Antibody variants against a bacterial acyl carrier protein

The most distinctive residue at this site is a serine, the one that normally carries the phosphopantetheine arm of acyl carrier protein. The target here was the protein from Lactococcus lactis subsp. cremoris, and the binder was an antibody Fv. All the structures and effects on binding described below were computed by a prediction model, and none was measured at the bench.

Target sequence: MAVFEKVQDIIVDELGKEKEEVTLETSFEELDADSLDLFQIINDIEDEFDVEVDTEADMKTVADLVKYVENNK

Starting antibody: VH: QITLKESGPTLVKPTQTLTLTCTVSGFSLTEYGVHWIRQPPGKALEWLGVITEKGRTRYNAAFMSRLTITKDNSKNQVVLTMNNMDPVDTATYYCARVENLIMSFAYWGQGTLVTVSS VL: DIQMTQSPSSLSASVGDRVTITCKASQDIGSYLAWYQQKPGKAPKLLIYDATSRATGVPDRFSGSGYGTDFTFTISSLQPEDIATYFCQQFNITSFTFGQGTKLEIK

Predicted complex (target, then binder):
Amino acid sequence: MAVFEKVQDIIVDELGKEKEEVTLETSFEELDADSLDLFQIINDIEDEFDVEVDTEADMKTVADLVKYVENNK
Amino acid sequence: QITLKESGPTLVKPTQTLTLTCTVSGFSLTEYGVHWIRQPPGKALEWLGVITEKGRTRYNAAFMSRLTITKDNSKNQVVLTMNNMDPVDTATYYCARVENLIMSFAYWGQGTLVTVSS
Amino acid sequence: DIQMTQSPSSLSASVGDRVTITCKASQDIGSYLAWYQQKPGKAPKLLIYDATSRATGVPDRFSGSGYGTDFTFTISSLQPEDIATYFCQQFNITSFTFGQGTKLEIK
Repeated sequence: MAVFEKVQDIIVDELGKEKEEVTLETSFEELDADSLDLFQIINDIEDEFDVEVDTEADMKTVADLVKYVENNK
Repeated sequence: QITLKESGPTLVKPTQTLTLTCTVSGFSLTEYGVHWIRQPPGKALEWLGVITEKGRTRYNAAFMSRLTITKDNSKNQVVLTMNNMDPVDTATYYCARVENLIMSFAYWGQGTLVTVSS
Repeated sequence: DIQMTQSPSSLSASVGDRVTITCKASQDIGSYLAWYQQKPGKAPKLLIYDATSRATGVPDRFSGSGYGTDFTFTISSLQPEDIATYFCQQFNITSFTFGQGTKLEIK
């Protein structure tokens, strides 16, 4: 869960949410994130894990992002 | 087919407020944000701001004190309001849309030249 | 803000020539850079995104390269219809910034 916890921290910081609101099953729509919010989160993920996230990837949930990072780090 | 089209006055006097409307077709304002970008004659493009699909706004710091962007999702319209116009604000004004997370402007309106003079 | 410095400011070349235009960013922007073509009286047209990726329908004579601060746009064999001004553009978290443009003419 180290990847999830770091991703959760980034999302909490960027969106001003509580940790309890951000689970693997949580969607970015449920968090009321817009496309600029999502871009910011992805940028922070790229810096944290030294990965390149495919900008054309369809990512709807926190789990989608975690899986991508785990598969590409 | 995705289109954006700017409309509004082409001549504004100094100190007056500019109001421009961007009418969009082929996509929903609940799915994509719309950006405003201007180009003074013979000069570089300048990003003014954006209203996102969720209705949140972000403005270029150089303009934020006099710039407001609003939208009406049901009318497919995005409105730029810029207060206290000055002759240096003479430019072609564009509305544009990015392609998802690429953050490059794939779709542009034709632009409208706004002249600010006495 | 990140400044984009484009060179040259103007360029004259013959049909069939290889044309190279550069942009330098004042800070590391990774690959978040686009190139546009703008013809007189027209809106810009996106040619290259993510520094190297060709937009849909863009001929393969147009290419981009670079990473970080130094970026290059190339037309491998100049065509008459390529007369235009070319701009680079970056996006970072806080701003969109455009280069001042390179005016390309056919001699």

Numbering runs sequentially along each chain and follows no antibody scheme. Each design was made from, and compared with, the current lead, which at first was the starting antibody.

The first swap was heavy-chain T52N in CDR-H2, where the threonine hydrogen-bonded to target D34 and rested against D34 and L36. The design came out far behind in the prediction and was dropped. The model could not place the variant reliably, so there were no new contacts to read. Threonine offers a hydroxyl and a methyl in very little space, and the longer, more polar asparagine probably could not serve both the aspartate and the leucine.

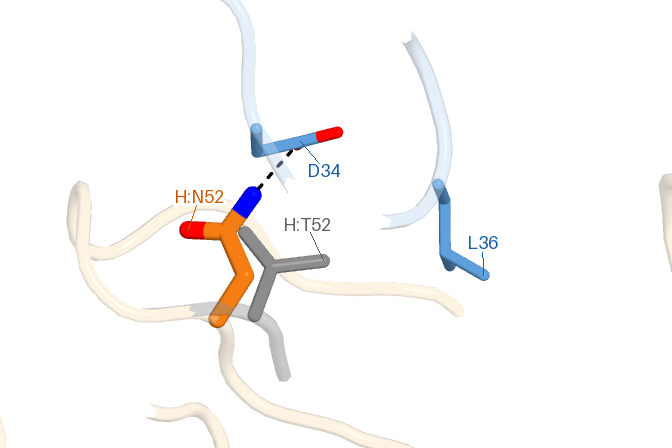
Heavy-chain T52N beside target D34 and L36, with the old side chain in gray, the new one in orange and target residues in blue. Throughout, dashed lines are the polar contacts of just the one model drawn; some don't hold up in repeat predictions, and the text doesn't count them.

Light-chain Y32T changed a CDR-L1 tyrosine that lay against target F39 and hydrogen-bonded to E46. The prediction hardly moved, and the tyrosine stayed. Threonine only grazed target F39 and N43, which suggests that the ring and its hydrogen bond contributed less than their appearance implied.

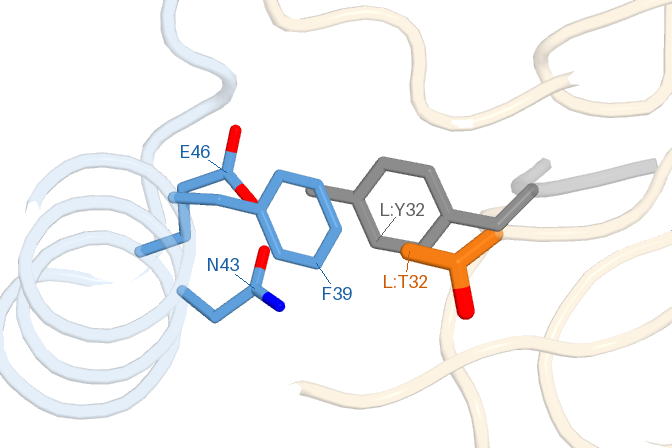
Light-chain Y32T with target F39, N43 and E46.

Heavy-chain R56K replaced a CDR-H2 arginine that formed salt bridges with target D32, D34 and D37 and a hydrogen bond to the D32 backbone. This design came out level with the current lead in the prediction and was not adopted. Lysine retained only the bridge to D37, so the arginine's full network was apparently dispensable.

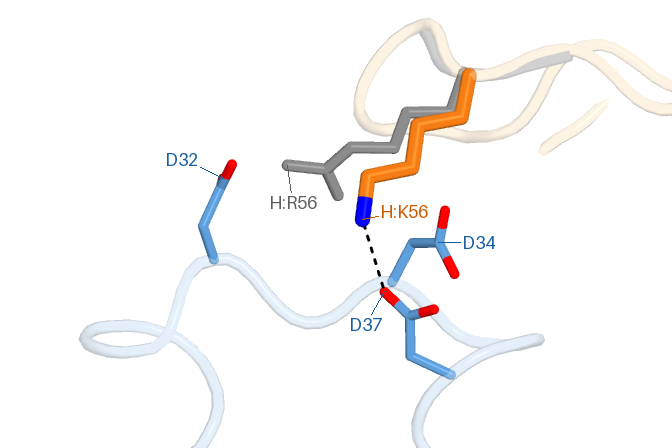
Heavy-chain R56K with target D32, D34 and D37.

In the same loop, heavy-chain E53Q altered a glutamate that sat against target D34 and S35, the serine mentioned above, and hydrogen-bonded to both the side chain and backbone of S35. The predicted effect was negative, and glutamate was retained. No dependable binding geometry emerged for the variant. A carboxylate is a strong acceptor for a backbone NH and a serine hydroxyl together, and a neutral amide may have been a poor substitute despite its similar shape.

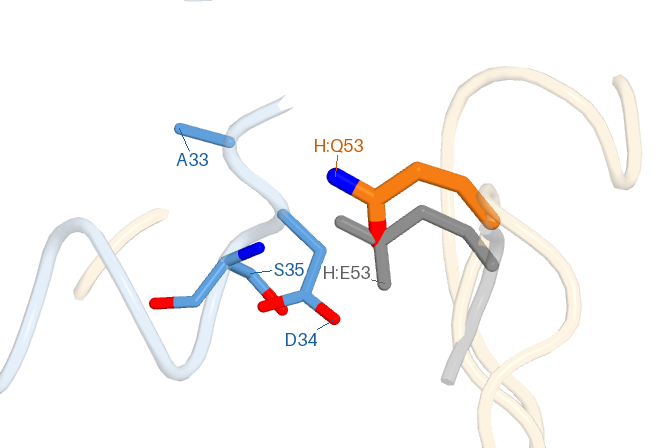
Heavy-chain E53Q with target A33, D34 and S35.

Heavy-chain R56Y put an aromatic ring in place of the arginine that bridged target D32, D34 and D37. The prediction put this design far behind, and it was discarded. Its placement on the target was too uncertain to interpret. Since lysine had given up much of the network at no clear cost, a plausible explanation is that a bulky, rigid ring fitted badly among the aspartates.

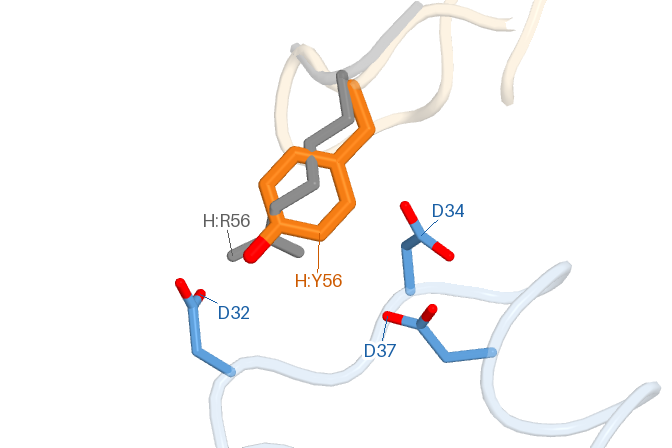
Heavy-chain R56Y, laid onto the earlier design's pose, with target D32, D34 and D37.

Light-chain S31K changed a CDR-L1 serine that had no consistent contact with the target. The design came out ahead in the prediction and became the current lead. The lysine lay along target E52, formed a salt bridge with it and hydrogen-bonded to the backbone of V53. Elsewhere, heavy-chain I102 gained a contact with target E56. The likely benefit was a long, positive side chain reaching an acidic loop that serine was too short to engage.

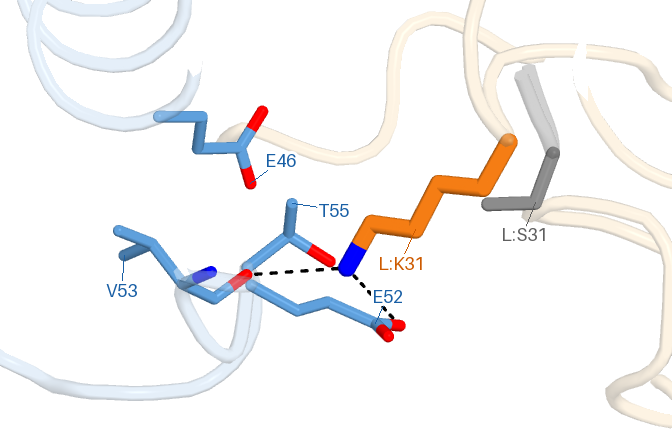
Light-chain S31K with target E46, E52, V53 and T55.

In CDR-L3, light-chain I93G removed a side chain that leaned on target Q40. The predicted effect was positive, and the swap was carried forward. Glycine only brushed target F39 and Q40, and light-chain Y32 lost a contact with target T55, so the contacts do not explain the gain. Relief of crowding or a freer loop backbone is possible, but either is a guess.

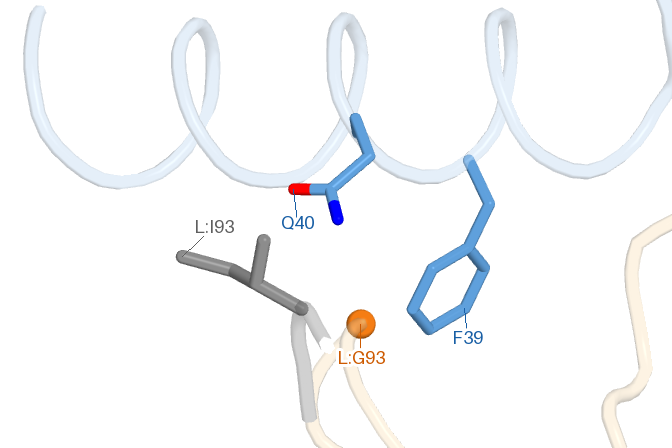
Light-chain I93G with target F39 and Q40.

Light-chain G30K added a side chain at a CDR-L1 position that had made no lasting contact with the target. This design finished ahead in the prediction and took over as the current lead. The lysine formed salt bridges with target E46 and D47, rested against E46, and hydrogen-bonded to the side chain and backbone of N43, while heavy-chain R58 lost its contact with target L36. Pairing a positive charge with the acidic end of that target helix probably accounted for the improvement.

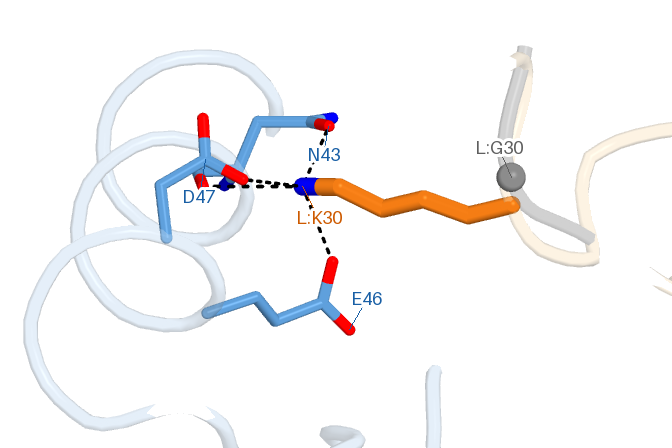
Light-chain G30K with target N43, E46 and D47.

Heavy-chain L101F enlarged a CDR-H3 leucine that, in the current lead, nestled against target S35 and L38. The design fell behind in the prediction, so leucine stayed. Phenylalanine kept only the L38 contact. Heavy-chain I102 also came away from target E56 and light-chain Y32 from target T55, although heavy-chain R58 regained target L36. These scattered changes suggest that the larger ring nudged the interface out of its earlier fit.

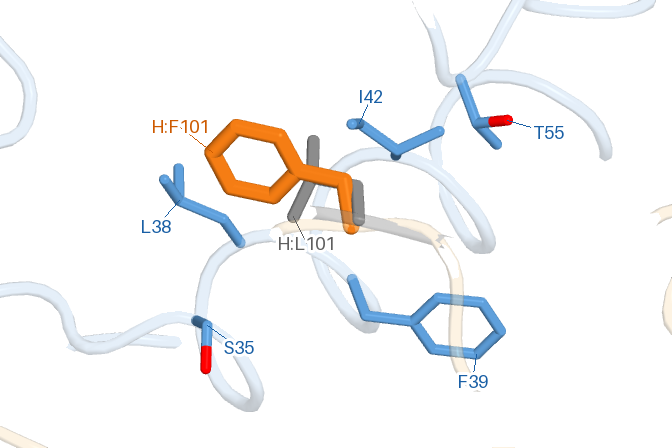
Heavy-chain L101F with target S35, L38, F39, I42 and T55.

Light-chain K31E reversed the charge of the lysine that paired with target E52 and bonded to the V53 backbone. Its predicted effect was negative, and the current lead stood. The glutamate ended up near target E46 and E52, so an attraction had presumably been exchanged for repulsion between like charges.

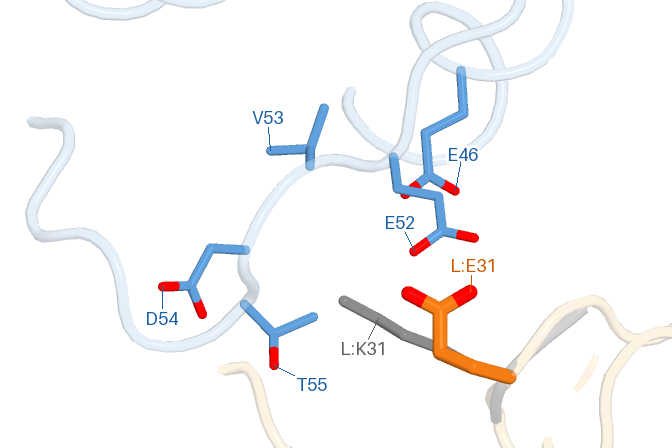
Light-chain K31E with target E46, E52, V53, D54 and T55.

Light-chain K31S restored the starting serine in place of that same lysine, the partner of target E52 and V53. In the prediction it came out behind, and lysine was kept. Serine found no stable partner, and light-chain Y32 no longer lay against target E46 and T55, while heavy-chain R58 touched target L36 again. Because a neutral residue also lost ground, the lysine appeared to contribute something of its own beyond simply avoiding repulsion.

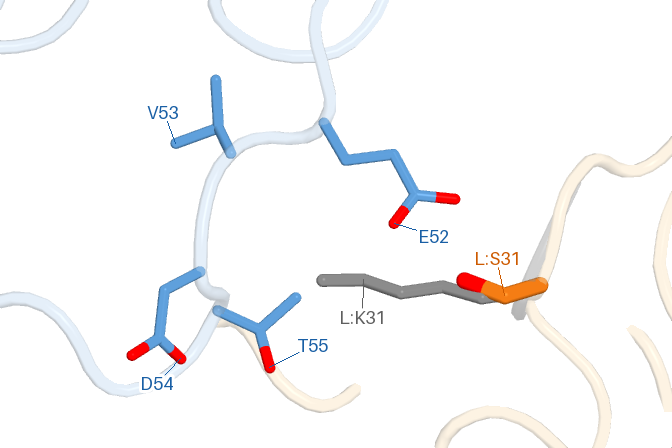
Light-chain K31S with target E52, V53, D54 and T55.

Heavy-chain I102S put a small polar residue where a CDR-H3 isoleucine touched target E56. The predicted effect was neutral, and the swap was not kept. Serine settled against target T55 instead, as did light-chain D50, and heavy-chain R58 met target L36. Either these contacts offset the lost one, or the position mattered little.

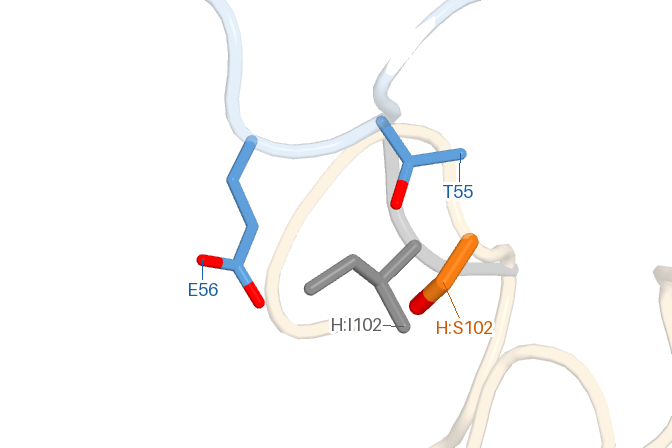
Heavy-chain I102S with target T55 and E56.

Light-chain F91Y added a hydroxyl to the CDR-L3 ring that pressed against target L36 and F39. The design trailed the current lead in the prediction and was set aside. Tyrosine lost L36 and only skimmed F39, though heavy-chain R58 picked up target L36. A hydroxyl is costly to bury without a partner, and it may have pushed the ring off this hydrophobic patch.

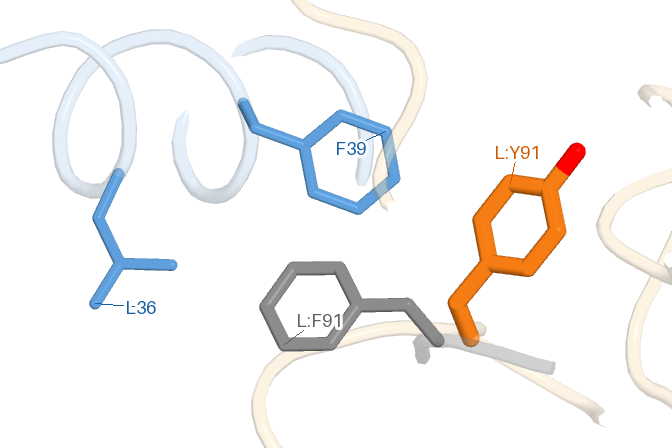
Light-chain F91Y with target L36 and F39.

Heavy-chain R56N shortened and neutralized the side chain that bridged target D32, D34 and D37. The prediction was essentially unchanged, so arginine remained. Asparagine hydrogen-bonded to D34, and heavy-chain R58 regained its contact with target L36. Taken with the lysine and tyrosine designs, this suggests that the position did not require a positive charge, provided the side chain was polar and could fit beside the aspartates.

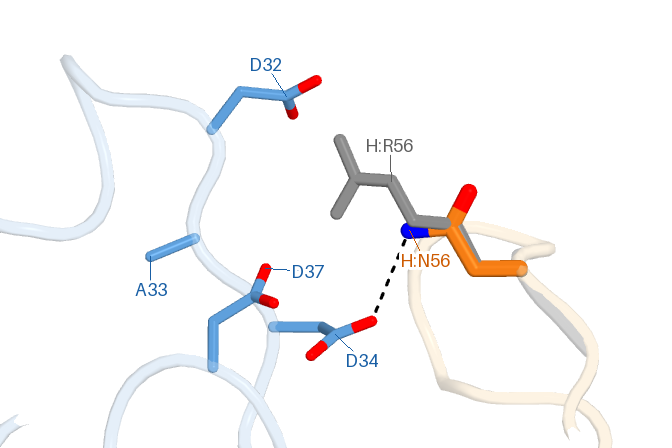
Heavy-chain R56N with target D32, A33, D34 and D37.

Heavy-chain I102V trimmed a carbon from the isoleucine resting on target E56. The design roughly tied with the current lead in the prediction and was not carried forward. Valine made only glancing contact with target T55 and E56. As serine had also been tolerated, this side chain probably bore little of the load.

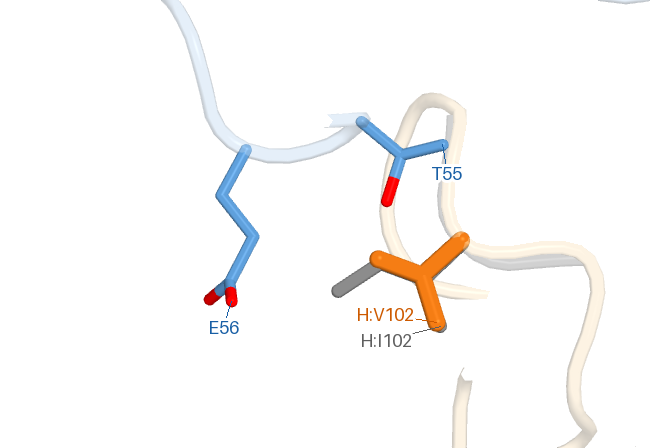
Heavy-chain I102V with target T55 and E56.

The best design overall combined light-chain G30K, S31K and I93G with an unchanged heavy chain. It came out far ahead of the starting antibody in the prediction, and its interface was modelled with confidence.

Final antibody: VH: QITLKESGPTLVKPTQTLTLTCTVSGFSLTEYGVHWIRQPPGKALEWLGVITEKGRTRYNAAFMSRLTITKDNSKNQVVLTMNNMDPVDTATYYCARVENLIMSFAYWGQGTLVTVSS VL: DIQMTQSPSSLSASVGDRVTITCKASQDIKKYLAWYQQKPGKAPKLLIYDATSRATGVPDRFSGSGYGTDFTFTISSLQPEDIATYFCQQFNGTSFTFGQGTKLEIK

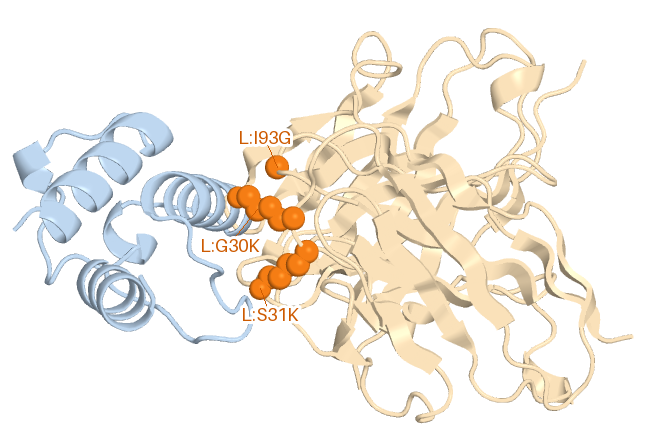
The whole final complex, with the target in pale blue, the antibody in pale orange and the side chains that differ from the start as orange spheres.

What the predictions favored on this acidic target was positive charge in particular places. Lysine at light-chain position 30 reached target N43, E46 and D47, and lysine at light-chain position 31 reached target E52 and the V53 backbone. Charge was no blanket rule, however. Glutamate was preferred to glutamine at heavy-chain position 53, facing target S35, and arginine, lysine and asparagine all did about equally well at heavy-chain position 56.

Elsewhere, the predictions favored a close fit: a compact threonine at heavy-chain position 52 against target D34 and L36, leucine at heavy-chain position 101 against target S35 and L38, and phenylalanine at light-chain position 91 on target L36 and F39. Glycine was preferred to isoleucine at light-chain position 93, for reasons the contacts left open, while light-chain position 32 and heavy-chain position 102 tolerated the smaller residues tried. Heavy-chain K54 and M103 and light-chain Y49 and D50 also contacted the target but were never varied.

The choices to avoid, as far as these predictions went, were asparagine at heavy-chain position 52, glutamine at 53, tyrosine at 56 and phenylalanine at 101, along with glutamate or serine at light-chain position 31 and a hydroxyl on the ring at light-chain position 91.